# Shaping a minibinder for a DUF1311 protein

A tyrosine, the only aromatic residue at the site, sits among charged, polar and hydrophobic side chains on the helices of our target, a DUF1311 domain-containing protein from Alphaproteobacteria. All structures and binding effects here are predicted by computation, not measured at the bench.

Target sequence: MVECLKARTAQWDQRMTTAYQQALKDAVPLQGEQLRAAQRSWIQYRDANCLYYGLGEGTIARLDAGECMRSMTEARARELEGLGRQ

Starting 90-residue minibinder: DAAEEILAEIEAAEAEMAASGDSRYDSLDDVAAIMESAVTIQITAGMPISEARLDFIESELESVKSSLSSSARRIYRRLRRLLRRLRRLR

A model of the two together, with the target as the first chain:
Amino acid sequence: MVECLKARTAQWDQRMTTAYQQALKDAVPLQGEQLRAAQRSWIQYRDANCLYYGLGEGTIARLDAGECMRSMTEARARELEGLGRQ
Amino acid sequence: DAAEEILAEIEAAEAEMAASGDSRYDSLDDVAAIMESAVTIQITAGMPISEARLDFIESELESVKSSLSSSARRIYRRLRRLLRRLRRLR
Repeated sequence: MVECLKARTAQWDQRMTTAYQQALKDAVPLQGEQLRAAQRSWIQYRDANCLYYGLGEGTIARLDAGECMRSMTEARARELEGLGRQ
Repeated sequence: DAAEEILAEIEAAEAEMAASGDSRYDSLDDVAAIMESAVTIQITAGMPISEARLDFIESELESVKSSLSSSARRIYRRLRRLLRRLRRLR
């Protein structure tokens, strides 16, 4: 379970990073600067949000944190991919 | 252990930048915060740092390289060395 979740999160991390780099490539300069700032802020938010679950009590805390990472990273990857469909 | 040592060194670099009060560090400080976050969540919640995440951090670190002052270049080199250590730790 945990190993599968780690692998899926890594796959979504890769997909998000690829979409981010493509969006930067497509952006005009000022838009690209804002995308870098937005992505940096978003990553810190994701980590803080998911750390909340990891600090919980019990053996499920790590599972909750892992699912938080997986689901948020999927949503962001899909959002960034959507920028390219305009 | 090695991850905790890396975290302490990132925090030291952040403290040095904060003590300067110089806004010219702001982009470099942002990258340091992202590195710190990655290591913190690995240590605290057991979530490994993916290769893609390290690639992202490297890309962001390189994006600020050309505009650095000489003092900021010293901190940049420290962060780049720490990033290499994180890749080896994986």

Each round alters the current lead, initially this design. Changes always refer to the binder, and target residues are marked as such.

## Round 1: A38L/P48L/R53Y/E60P

Q: A38 grazes target D47, and loop residue P48 rests on target K6. On helix 3, R53 salt-bridges target D47 near the like-charged target R46, while E60 hydrogen-bonds to target Y20 and pairs with target R36 and R40. What does replacing them do?

A: The calculation strongly disfavors it and finds no reliable pose. Lost salt bridges and a proline inside a helix are plausible causes.

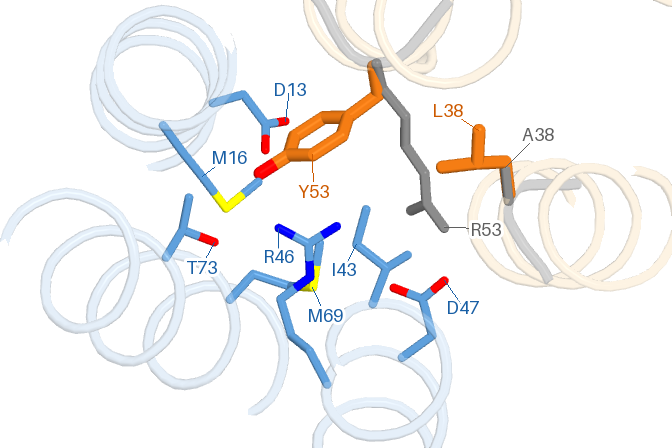
R53Y and A38L overlaid on the lead's pose near target R46 and D47, with old side chains gray, new ones orange and target residues blue. In every panel, a dashed line is a polar contact in that particular model; the text counts only contacts that most of the models share.

## Round 2: S27D/R53Q/F56L/E60I

Q: S27, on helix 2, brushes target R40, and F56, on helix 3, lies against target Y20, Q39 and I43. What if they change along with the salt-bridging R53 and E60?

A: The predicted effect is strongly negative, and placement is uncertain. Neither glutamine nor isoleucine carries a charge, and leucine probably covers less surface than phenylalanine.

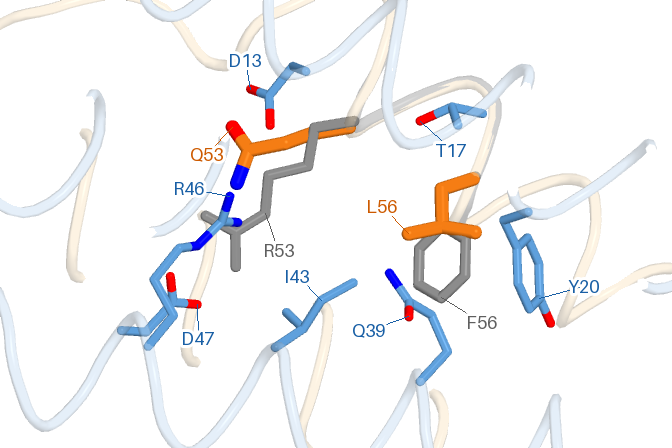
F56L and R53Q overlaid on the lead's pose near target Y20, I43 and D47.

## Round 3: S27D/A52G

Q: S27 skims target R40, while A52, on helix 3, sits against target D13 and Q14. How do an acid and a glycine fare?

A: They are predicted to stabilize the complex, and both carry forward. D27 salt-bridges target R40, the G52 backbone hydrogen-bonds to target T17, and binder I34 reaches target Q44. Charge pairing and a closer backbone approach may both help.

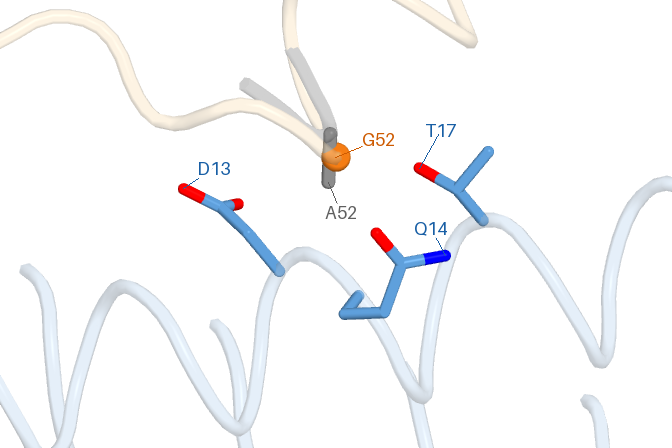
A52G beside target D13, Q14 and T17.

## Round 4: D30W/I34L/M47A/P48W

Q: On helix 2, D30 grazes target R40 and I34 meets target R40 and Q44. In the loop, M47 touches target K6, T9, G66 and M69, and P48 touches target K6. What follows from resizing or reshaping them?

A: The variant is heavily disfavored by the calculation, with no dependable docking. Alanine may leave a gap, and the tryptophans may crowd the interface.

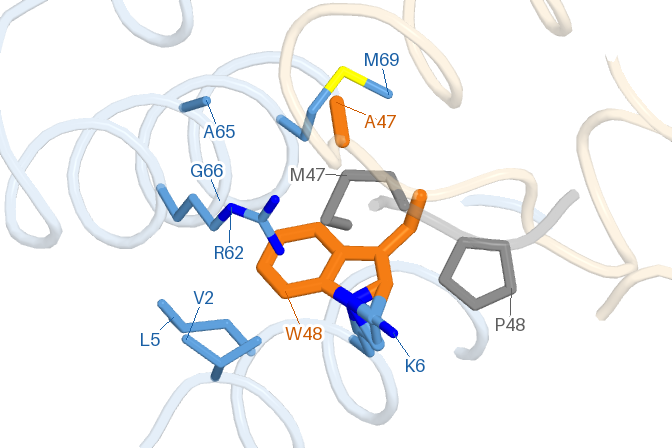
P48W and M47A near target K6, G66 and M69.

## Round 5: D27G/I41Y/R53E/F56L

Q: D27 pairs with target R40, and R53 with target D47. I41, on helix 2, contacts target D47 and L51, and F56 covers target Y20, Q39 and I43. How does this set fare?

A: It is predicted to destabilize the complex severely, leaving the pose unresolved. Both salt bridges are given up, and E53 would probably repel target D47.

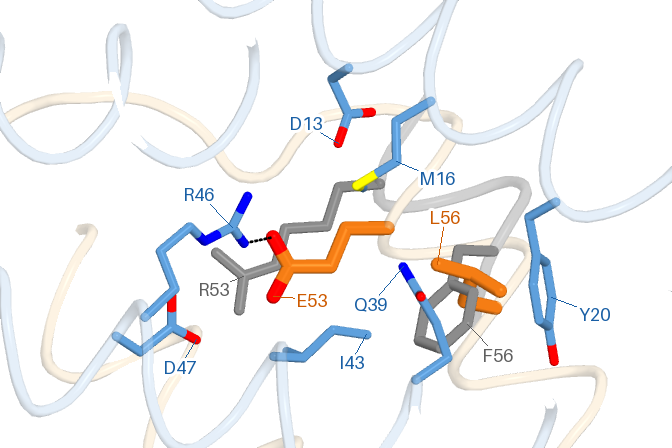
F56L and R53E near target Y20, I43, R46 and D47.

## Round 6: T44F/L68A

Q: T44, on helix 2, rests on target L51 and L55, while loop residue L68 makes no lasting contact. What happens when one grows and the other shrinks?

A: The calculation favors the pair, which joins the lead. F44 only brushes target L51, G54, L55 and R62, A68 makes no lasting contact either, and binder I34 loses target Q44. These contacts do not explain the gain.

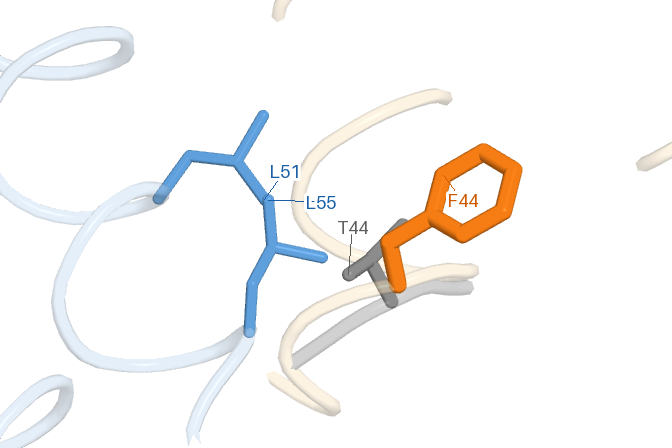
T44F beside target L51 and L55.

## Round 7: M47H/R53V

Q: M47 lies against target K6, G66 and M69, and R53 bridges to target D47. Can histidine and valine stand in?

A: The predicted effect is sharply negative, with no trustworthy pose. Valine cannot pair with an acid, and histidine may fit less well than flexible methionine.

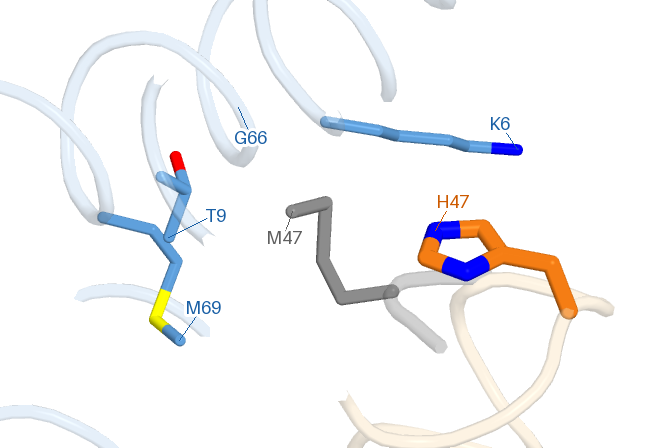
M47H overlaid on the lead's pose near target K6, G66 and M69.

## Round 8: V31I/E51I/E60K/S63E

Q: V31 (helix 2) grazes target R40, and E51 (helix 3) grazes target Q14. E60 engages target Y20, R36 and R40, while S63, further along helix 3, touches target R36 and hydrogen-bonds to target R40. What does rearranging the charges do?

A: It is strongly disfavored by the calculation, and the binder cannot be placed reliably. K60 would face target arginines, a likely repulsion that E63 apparently cannot offset.

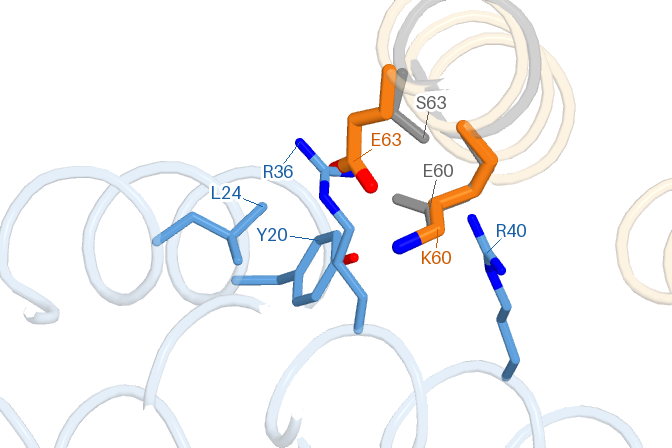
E60K and S63E overlaid on the lead's pose near target Y20, R36 and R40.

## Round 9: S50T/G52A

Q: Loop residue S50 touches target A10 and D13, hydrogen-bonding to the latter, and the G52 backbone bonds to target T17. What does adding a methyl to each do?

A: The predicted effect is about neutral, so the lead stays. T50 keeps the hydrogen bond, while A52 trades its own for packing against target D13 and Q14. Binder I34 regains target Q44, and M47 loses target K6. Either small residue seems acceptable at 52.

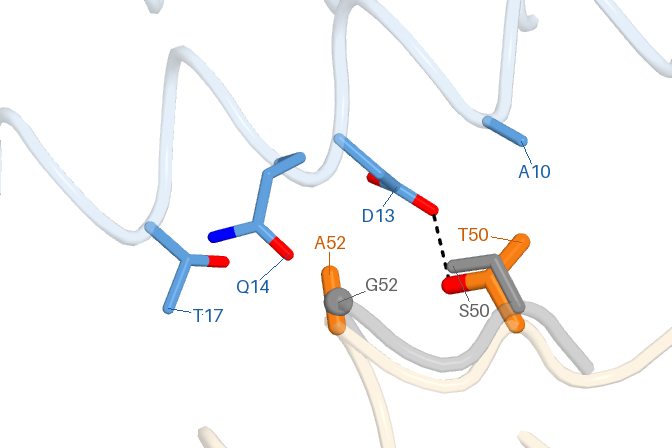
G52A and S50T beside target A10, D13, Q14 and T17.

## Round 10: I41R/R53T/S59T/E60R

Q: I41 contacts target D47 and C50, and S59, on helix 3, skims target Q21 and R36. What if they change together with the salt-bridging R53 and E60?

A: Severe destabilization is predicted, and no clear pose emerges. R60 would meet like charges, and R41 evidently does not compensate, despite the nearby target D47.

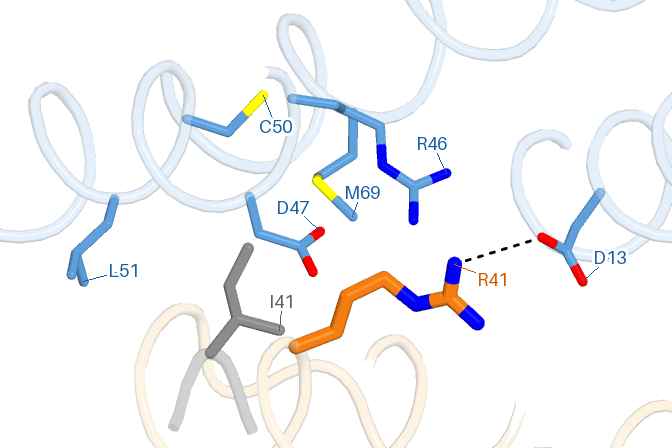
I41R near target D47, C50 and L51.

## Round 11: E36D/I41L/S50T/V64I

Q: E36, on helix 2, has no lasting contact, and V64, on helix 3, grazes target R40. I41 meets target D47 and C50, and S50 meets target A10 and D13. How do conservative swaps fare?

A: The predicted effect is positive, and all carry forward. L41 contacts target D47, L51 and M69, perhaps fitting this partly hydrophobic patch better, though no change is isolated. D36, T50 and I64 behave like their predecessors. Elsewhere, binder D27 and D30 settle against target R40 and I34 against target I43, while S63 loses its hydrogen bond and M47 leaves target K6.

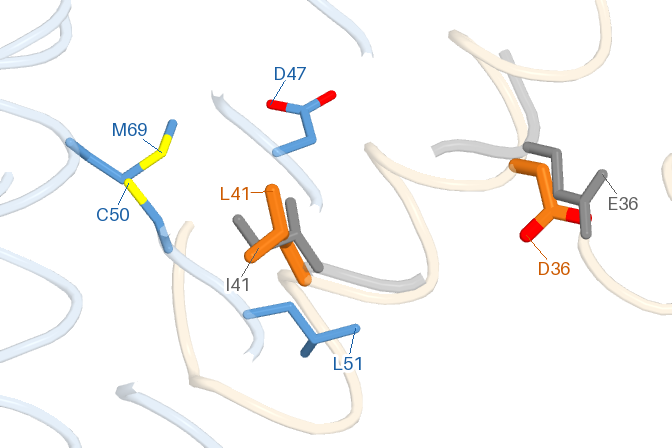
I41L and E36D, with target D47, C50, L51 and M69.

## Round 12: T50D/E60K

Q: T50 hydrogen-bonds to target D13, and E60 pairs with target R36 and R40. What do aspartate and lysine bring?

A: The calculation strongly disfavors them and yields no credible pose. Each would face a like charge, so either could be responsible.

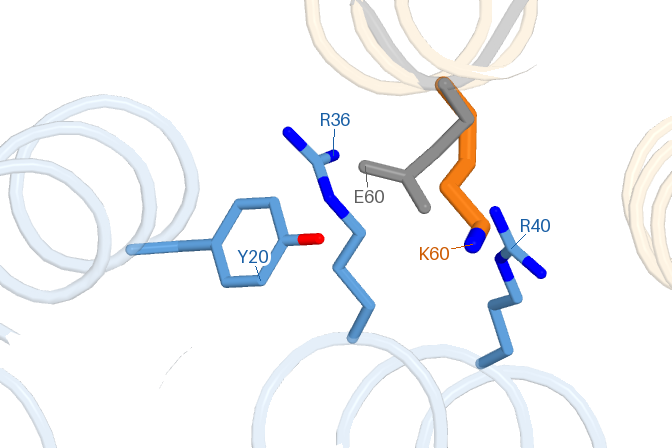
E60K overlaid on the lead's pose near target Y20, R36 and R40.

## Round 13: D27E/R53K

Q: D27 leans on and pairs with target R40, and R53 pairs with target D47. Is keeping the charges enough?

A: This pair is predicted to destabilize the complex. Both salt bridges survive and new contacts appear elsewhere, but E27 no longer packs against target R40. The contacts explain little, though side-chain shape may matter alongside charge.

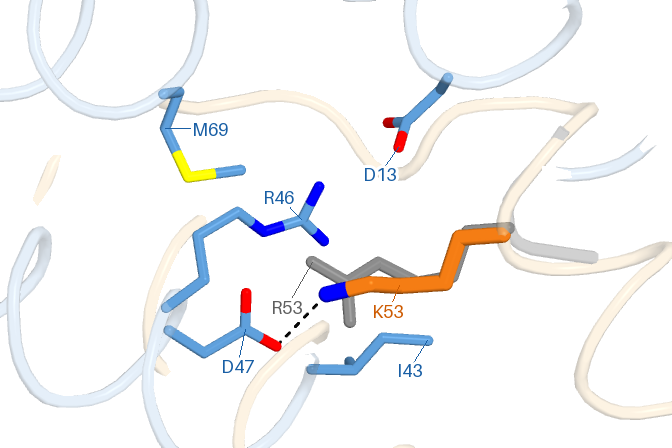
R53K beside target R46 and D47.

## Round 14: R53N/F56W

Q: R53 sits between target R46 and D47, and F56 covers target Y20, Q39 and I43. What about a neutral amide and a larger ring?

A: The predicted effect is negative. N53 hydrogen-bonds to target R46 and D47, and W56 swaps target Q39 for R40. Despite added packing elsewhere, binder D27 loses its salt bridge and S37 its hydrogen bond to target D47. Weaker charge pairing is a likely cost.

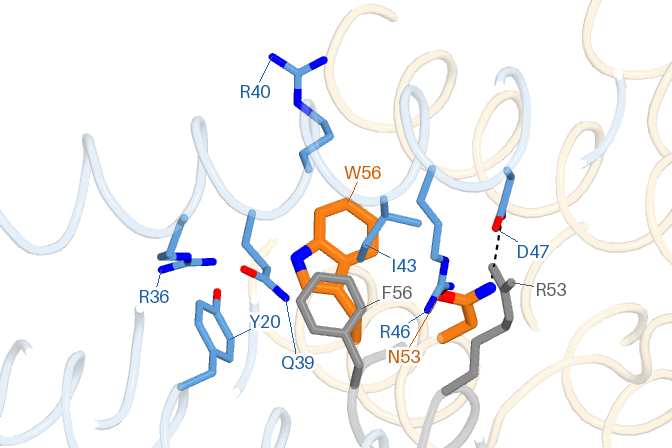
F56W and R53N among target Y20, R40, I43, R46 and D47.

## Round 15: A33P/A45E/E51Q/G52F

Q: On helix 2, A33 grazes target Q44 and A45 grazes target L51, G54, R62 and A65. E51 brushes target Q14, and G52 bonds to target T17. How do these replacements fare?

A: They are heavily disfavored by the calculation. P33 meets target Q44, E45 meets target L51 and G54, and Q51 drifts free. F52 presses on target Q14 and T17 without the backbone bond. Helix strain, a charge against nonpolar surface and crowding could each contribute.

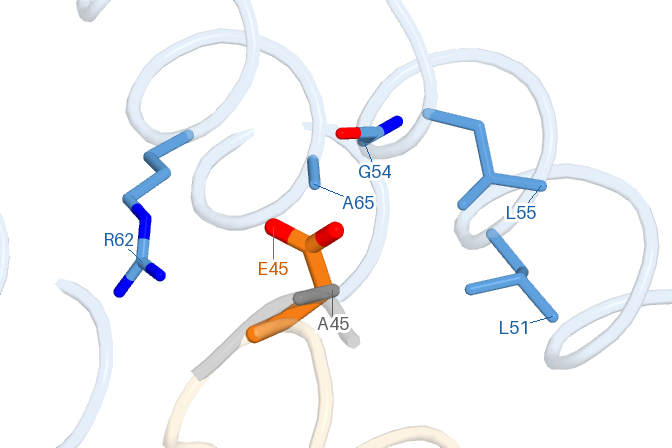
A45E beside target L51, G54 and R62.

## Round 16: P48V/G52D

Q: P48 rests on target K6, and G52 bonds to target T17. What do valine and aspartate do?

A: A large destabilization is predicted. V48 still touches target K6, but D52 loses the backbone bond and lies against target D13 and Q14, while binder T50 packs less on target D13. Repulsion between the aspartates is plausible, as is a looser loop.

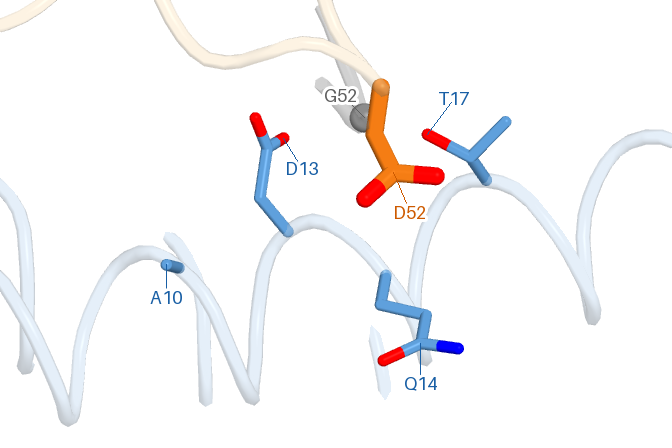
G52D beside target D13, Q14 and T17.

## Round 17: L41N/I43K/R53E/F56H

Q: L41 contacts target D47, L51 and M69, while I43, on helix 2, has no lasting contact. R53 pairs with target D47, and F56 covers target Y20, Q39 and I43. What if the set turns more polar?

A: The predicted effect is strongly negative, with the pose in doubt. Hydrophobic packing probably suffers, and E53 would face another acid.

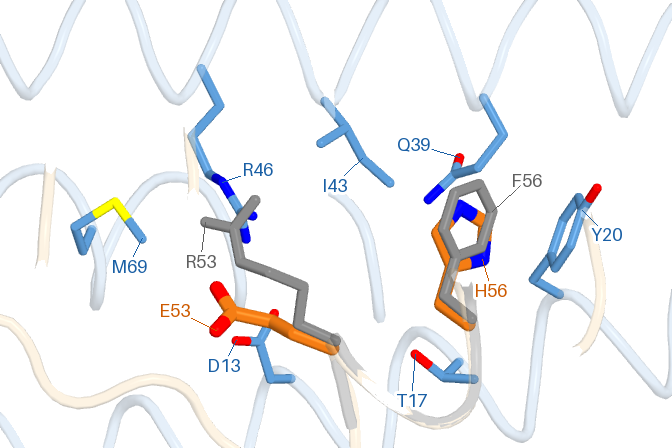
F56H and R53E overlaid on the lead's pose near target Y20, I43 and R46.

## What this target wants

The best design comes from round 11 and carries S27D/E36D/I41L/T44F/S50T/A52G/V64I/L68A. The calculation favors it greatly over the start and models its interface confidently.

Final sequence: DAAEEILAEIEAAEAEMAASGDSRYDDLDDVAAIMDSAVTLQIFAGMPITEGRLDFIESELESIKSSASSSARRIYRRLRRLLRRLRRLR

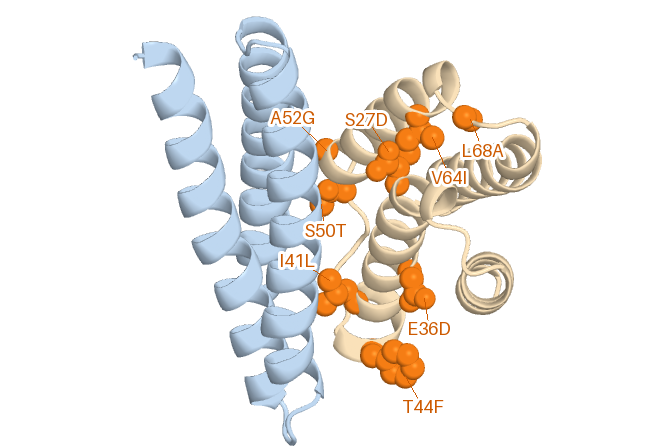
The final complex, with the target pale blue, the binder pale orange and side chains that differ from the start as orange spheres.

The predictions favor binder acids facing the target's arginines: D27 and D30 at target R40, and E60 at target R36, R40 and Y20. They also favor binder R53 opposite target D47, supported by a hydrogen bond from S37. Every variant replacing R53 or E60 is disfavored, though always alongside other changes.

Packing comes from binder I34 near target I43, L41 at target L51 and M69, M47 at target G66 and M69, P48 at target K6, and F56 at target Y20 and I43. Near target D13, the predictions favor serine or threonine at 50 and glycine or alanine at 52.

They weigh against acids facing target D13 or D47, positive charge at 60, bulk at 52 and new prolines within the helices.